# A nanobody against an Immunity 26/HocA family protein

Let's begin with a tryptophan. It sits in a helix of our target, a bacterial Immunity 26/phosphotriesterase HocA family protein, with a lysine, a serine and a leucine for neighbors. Our binder is a 126-residue nanobody. Nothing here comes from an assay: the structures and all effects on binding are a model's predictions.

Here is the target: MKKKQKKVVGDIVQIELADGSLCFGRVLNSPLMAFYDLNTTKTPPFEEIINQPILFKVWLMDYAVTSGHWKIIHHADLEEDLQVDVDFYKQDLISKKLFIHRGSNELPATYEQCANLECAAVWDPVHIEDRLRDHYLGLPNKWVESLRIKR

And here is the starting nanobody: EVQLVESGGGLVQPGGSLRLSCAASGRTYDLFAMAWFRQAPGQEREFVAGIVLLRGETLYADSVRGRFTNSRDNSKNTLYLQMNSLRAEDTAVYYCAASDELDDDRIMSTSLYTYWGQGTLVTVSS

Here is the predicted structure of the unmutated complex.
């Protein structure tokens, strides 16, 4: 049974992929998580991790970290550029209308305004692991595809 | 292979409540959607409530909106249907269904769903 953890903004988590390789995430303001563009076979020093580009930021189910599934391996105060709000898009599944979720607001939006935004969905750790694996294999990810804007 | 097992059915008076459970096992990792359907004698299966697992959004048939609530546990292995303010016309066998097909235009259609449970009987009677 995995050891429960208390997550704190600025925590760095280690993510083991199905092939045994490692990826890393950063705990942002709840429920946001950032994922680094880094795939390794051994845990590097935390400075090496946090200096990598961010691949994506999404909302994440808390249990990914609090259950002990993704181990907290280090803590560092969060950089200012990781403290900014992140816009997400929403689409009504019946009417197909689009909105931008910004802070506490939802604003009607066009396809073009939403095209480069993540969907306002709360991800589970297993699907993030699949997304990361697909990225490093050069494959499209079916969960990302399922969240594409419907026209 | 995904296996679905429903439980929680029974006899209840009009105005009463029941909570149905659907335990999913097997290769649940690939599931895109889960739903409840029901079938009264002599009728086709009709959509009750559904959930797109990643989005977390729930869709409801008009006949149950405001009375039934779909939810799941954090592990995503169990889907619940909380049924309140039950009426005689809610009497049916309730089926849990699941799909790994990524087609959110067919959430309310039986044609989307590959995996089905055995059903659990709900009887609403005085």

We number sequentially along each chain, without an antibody numbering scheme. That tryptophan is the target's Trp143. At the outset, the binder's CDR1 reaches the target's His127, Lys142 and Ser146, CDR2 lies against Trp143, Trp123, Leu147 and Leu93, and CDR3 forms salt bridges with Lys96 and Lys150. Each round makes substitutions in the best sequence so far, which we'll call the working design.

## CDR3, CDR1 and the tryptophan's helix

We start in CDR3 with Leu102 to Phe, and predicted affinity increases. The leucine rests against the target's Lys142 and Ser146. The phenylalanine keeps both and also reaches Trp143, so a broader nonpolar face probably covers this helix more fully. Phe102 enters the working design.

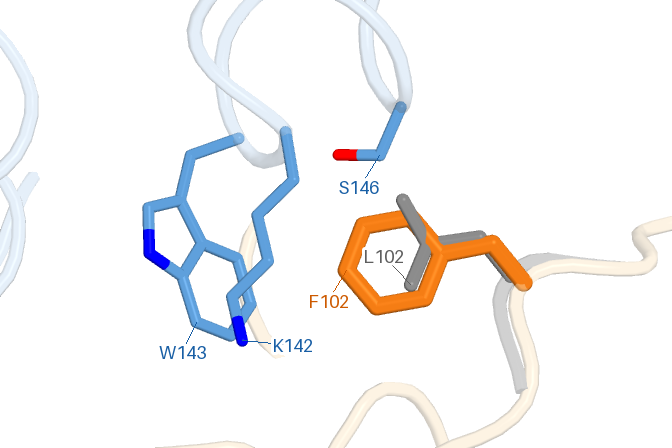
Leu102 to Phe, with the old side chain in gray, the new one in orange, and the target's Lys142, Trp143 and Ser146 in blue. Each close-up shows one of several predicted models, with close polar atoms joined by dashes; the text goes by what most predictions agree on, which may be fewer bonds.

Next is Thr110 to Glu, also in CDR3, which is predicted to be tolerated, with no real change. Neither side chain makes lasting contact with the target, so the new charge has no evident partner. Elsewhere, the binder's Leu54 loses touch with the target's Ala121. We keep Thr110.

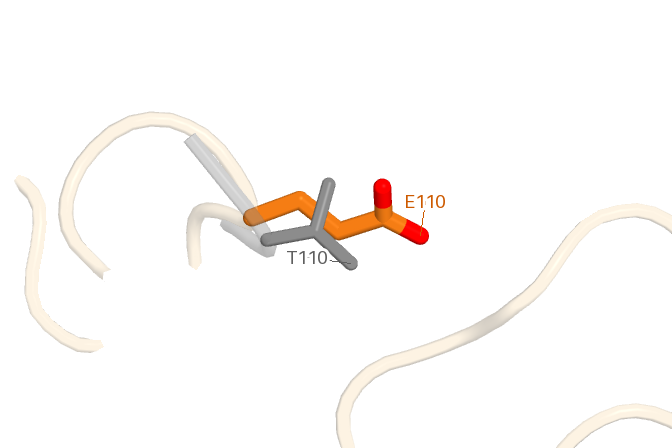
Thr110 to Glu, with no target residue near enough to draw.

Over in CDR1, Leu31 to Phe is predicted to improve binding. Both side chains only graze the target's Trp143, but the neighboring binder residue, Phe32, now settles against Ser146. The effect may be indirect, through the way the loop sits. We carry Phe31 forward.

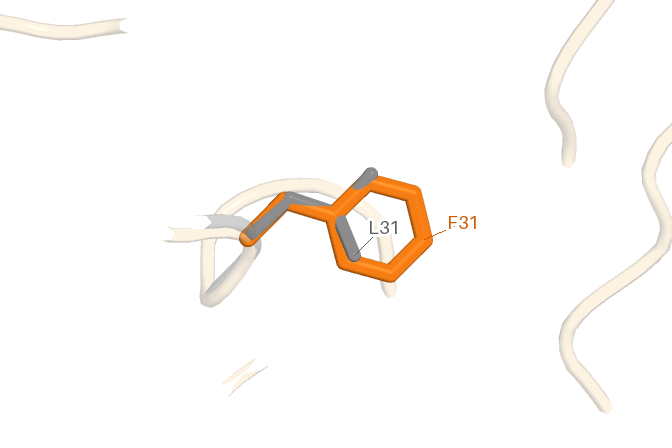
Leu31 to Phe, with no target residue close enough to appear.

Back in CDR3, with Phe102 to His, the modelled interaction gets weaker. In the working design, the phenylalanine now lies against the target's Lys142 and Ser146. Histidine touches both, plus Trp143, and hydrogen bonds to Ser146 and the backbone of Lys142. Elsewhere, the binder's Asp104 gains contact with Leu93, while its Leu54 leaves Ala121.

Why don't the hydrogen bonds help? A polar ring gives up water on entering an interface, and these bonds may not repay that cost. Phe102 stays.

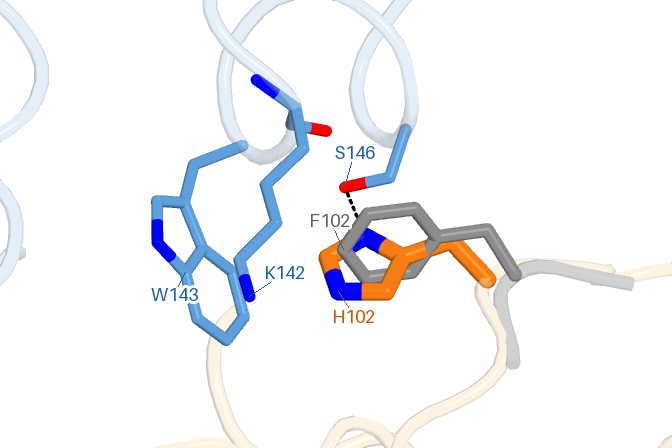
Phe102 to His, beside the target's Lys142, Trp143 and Ser146.

## CDR2 and the hydrophobic patch

Now take Leu54 to Tyr in CDR2, which is predicted to be severely damaging. The leucine nestles among the target's Ala121, Trp123, Trp143 and Leu147. With tyrosine, the model cannot place the binder reliably, so we have no new contacts to interpret. A rigid ring tipped with a hydroxyl plausibly fits this greasy patch poorly. We retain leucine.

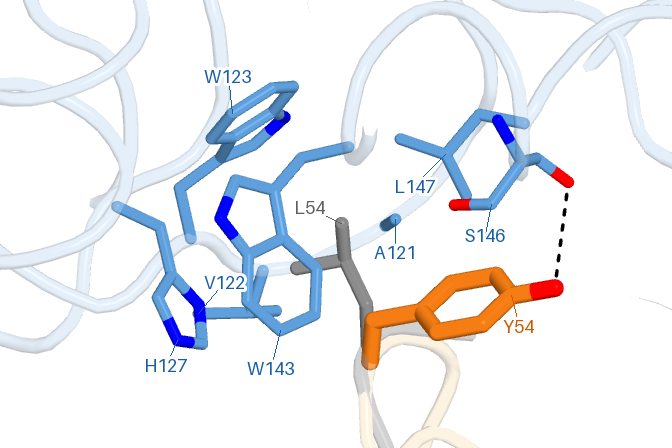
Leu54 to Tyr, among target residues including Ala121, Trp123, Trp143 and Leu147.

One position along, Arg55 to Phe makes predicted affinity decrease sharply. The arginine lies against the target's Leu93 and Leu147 and hydrogen bonds to the backbone of Arg148, although it comes close to the positive charge of Lys150. Phenylalanine leaves the binding geometry uncertain. Perhaps a stiff ring cannot follow the path of a flexible chain. The working design is unchanged.

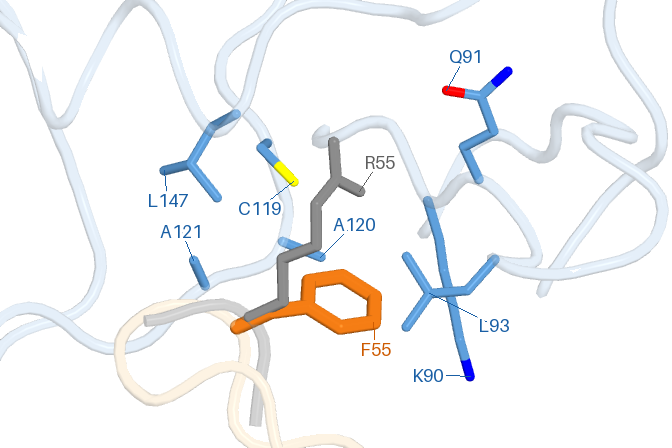
Arg55 to Phe, near target residues including Gln91, Leu93, Cys119 and Leu147.

The next round pairs Tyr29 to Ser in CDR1 with Leu54 to Met in CDR2, and the modelled interaction gets stronger. Serine gives up the tyrosine's contact with the target's Val126 but preserves the hydrogen bond from its own backbone to His127. Methionine keeps Trp123, Trp143 and Leu147, drops Ala121, and gains a backbone-to-backbone hydrogen bond with Val122. The binder's Asp30 loses its salt bridge to Lys142.

Methionine's flexibility may let the main chain settle closer, but we can't divide the credit between the substitutions. Both go forward.

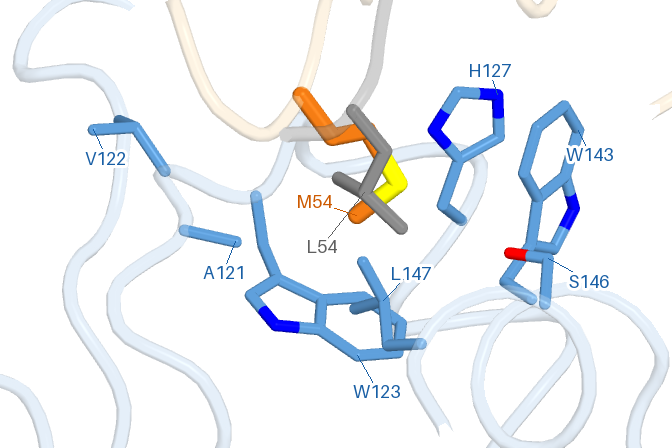
Leu54 to Met, with target residues including Val122, Trp123, Trp143 and Leu147.

What about Arg55 to Leu? Predicted affinity holds about level. The arginine now hydrogen bonds to the backbone of the target's Gln91 and touches Leu93, Cys119 and Leu147, and leucine trades all that for Ala121. Elsewhere, the binder's Asp30 and Phe32 engage Lys142, its Asp104 pairs with Lys96, and its Val52 leaves Leu93. The gains and losses may simply cancel, and we stay with arginine.

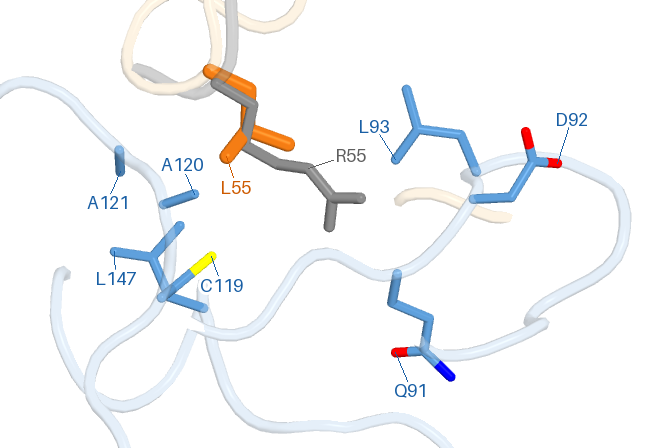
Arg55 to Leu, with target residues including Gln91, Leu93, Cys119, Ala121 and Leu147.

## Around the patch: CDR1, CDR2 and CDR3

Phe32 to Trp, in CDR1, is predicted to be tolerated without any clear benefit. At this stage the phenylalanine has no persistent target contact, and the larger indole merely brushes Trp143 and Ser146. The extra bulk seems to find little to hold, and Phe32 remains.

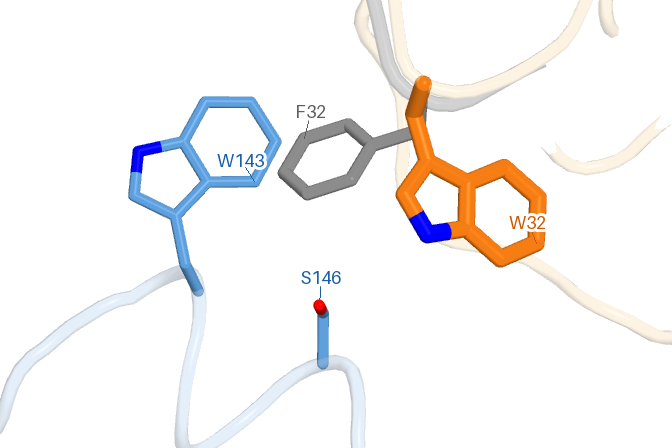
Phe32 to Trp, next to the target's Trp143 and Ser146.

Then we have Arg55 to Thr and Glu57 to Gln in CDR2, with Glu101 to Asp in CDR3, a combination predicted to be advantageous. Threonine sheds the arginine's contacts with the target's Gln91 and Leu93 and sits lightly beside Cys119, Ala120, Ala121 and Leu147. Position 101 stays out of steady contact either way.

Look at position 57. The glutamate sits near the target's Asp92, negative beside negative. Glutamine removes that pairing, still rests on Leu93, and hydrogen bonds to the backbones of Gln91 and Leu93. That is an appealing explanation, though this round doesn't isolate it. All three substitutions join the working design.

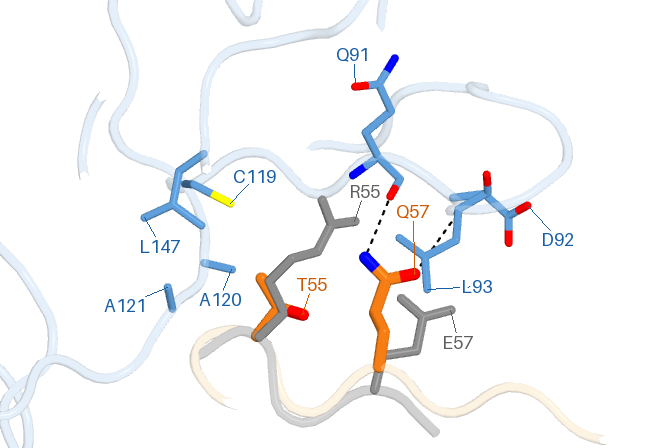
Arg55 to Thr and Glu57 to Gln, with target residues including Gln91, Asp92, Leu93 and Ala121.

Changing Thr55 to Arg on its own is predicted to impair binding. Arginine replaces the threonine's light contacts with firmer ones to the target's Leu93, Cys119 and Leu147, and bonds to the backbone of Arg148. But the binder's Gln57 loses its hydrogen bond to Gln91, and its Leu59 comes off Leu93. The long side chain apparently gets in its neighbors' way, so we keep threonine.

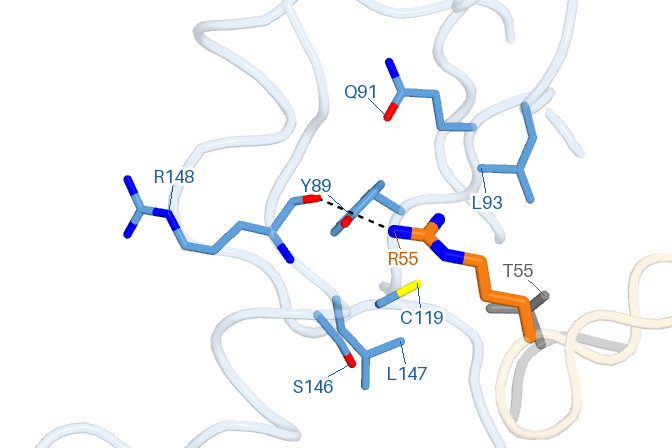
Thr55 to Arg, with target residues including Gln91, Leu93, Cys119, Leu147 and Arg148.

With Thr55 to Ser in CDR2 and Asp104 to Gly in CDR3, predicted affinity decreases. Serine skims only the target's Ala120 and Ala121, no longer reaching Cys119 or Leu147. Glycine gives up the aspartate's contact with Leu93 and its salt bridge to Lys150, and may loosen the loop. Either substitution could be responsible, and we take neither.

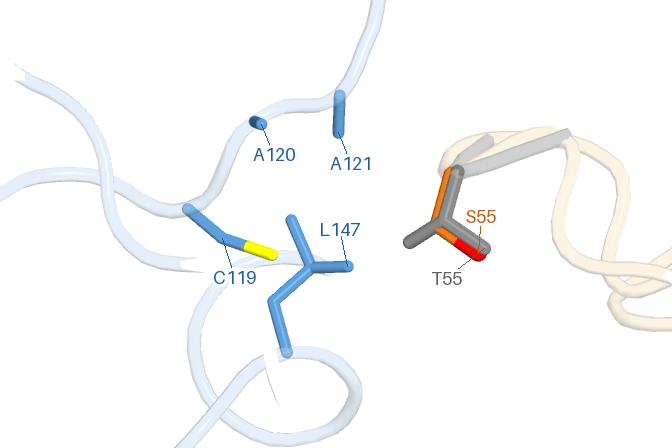
Thr55 to Ser, near the target's Cys119, Ala120, Ala121 and Leu147.

Phe31 to Leu in CDR1, together with Asp104 to Ser in CDR3, leaves the modelled interaction much as it is. Leucine grazes the target's Trp143 just as phenylalanine does. Serine loses the salt bridge and makes only faint contact with Leu93 and Lys150. The working design stands.

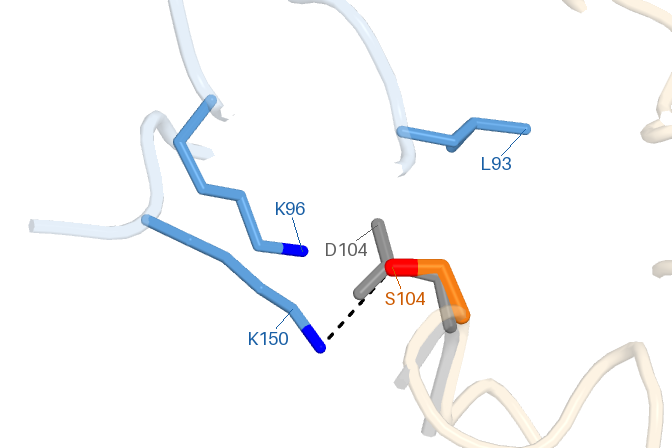
Asp104 to Ser, made alongside Phe31 to Leu, with the target's Leu93, Lys96 and Lys150.

Asp104 to Ser alone is predicted to be neutral. The aspartate's salt bridge and packing give way to glancing contacts with the target's Leu93, Lys96 and Lys150, and the binder's Gln57 loses its hydrogen bond to Leu93. So that salt bridge looks dispensable. Comparing this with the previous round also suggests that Phe31 matters little in the present background. We leave Asp104 in place.

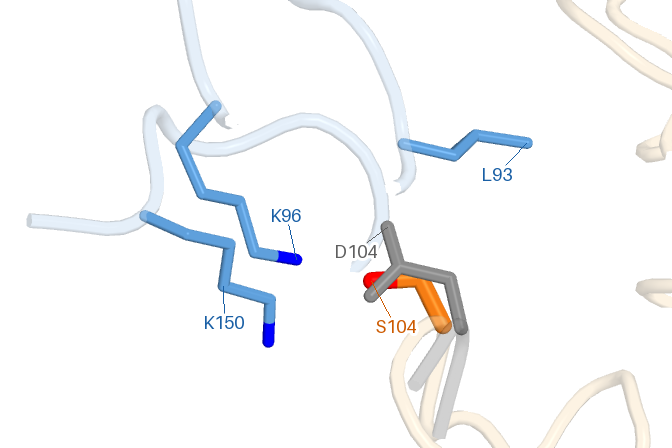
Asp104 to Ser alone, beside the target's Leu93, Lys96 and Lys150.

Returning to CDR2, Met54 to Phe is predicted to be damaging. The ring keeps the methionine's contacts with the target's Trp123, Trp143 and Leu147, along with the backbone bond to Val122, and adds packing against Ala121, Val122 and His127. The contacts don't explain the decline, though a rigid ring may fit less comfortably here, as we suspect for tyrosine. Met54 stays.

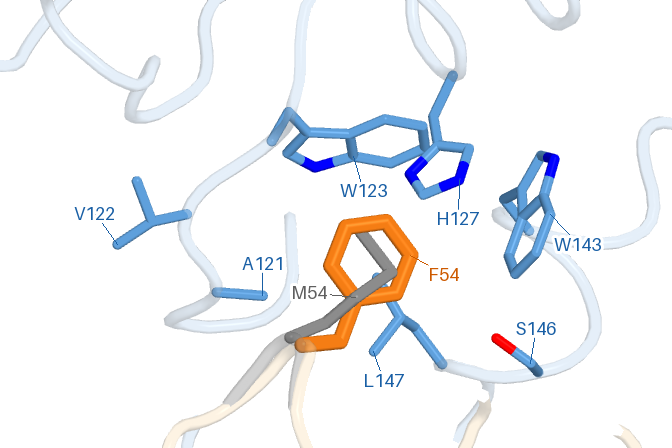
Met54 to Phe, among target residues including Val122, Trp123, His127, Trp143 and Leu147.

## What this target wants

Our best design carries Ser29, Phe31, Met54, Thr55, Gln57, Asp101 and Phe102. Its predicted binding is far better than at the start, and its interface is modelled with confidence.

Here is its sequence: EVQLVESGGGLVQPGGSLRLSCAASGRTSDFFAMAWFRQAPGQEREFVAGIVLMTGQTLYADSVRGRFTNSRDNSKNTLYLQMNSLRAEDTAVYYCAASDDFDDDRIMSTSLYTYWGQGTLVTVSS

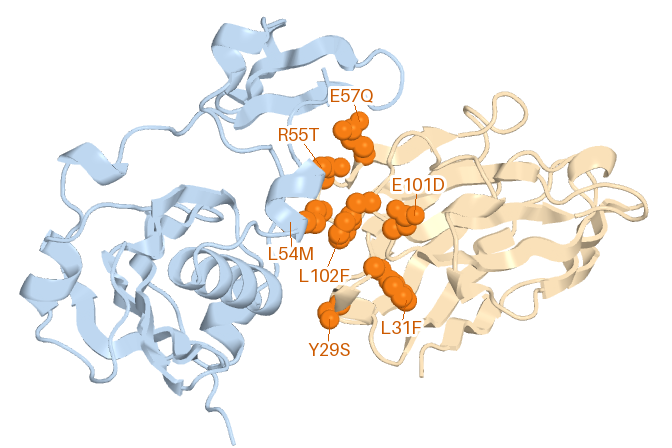
The final complex, with the target in pale blue, the binder in pale orange, and side chains that differ from the start as orange spheres.

The predictions favor a flexible, nonpolar side chain at binder position 54, lying against the target's Trp123, Trp143 and Leu147 while its backbone pairs with Val122. Next door, they favor threonine at 55 alongside a neutral amide at 57, which bonds to the backbones of Gln91 and Leu93. The binder's Val52 and Leu59 help cover Leu93, and at 102 a nonpolar ring is preferred, resting by Ser146.

Around that center, binder position 29 holds His127 through its backbone, so a small side chain can serve, and Phe32 meets Ser146. The binder's Asp104 and Asp105 pair with Lys150 and Lys96, although serine does about as well at 104.

The predictions argue against tyrosine or phenylalanine at 54, phenylalanine at 55, arginine at 55 once Gln57 is present, histidine at 102, and serine at 55 combined with glycine at 104. Above all, they favor side chains that suit their surroundings and leave their neighbors room, even when an alternative touches more of the target.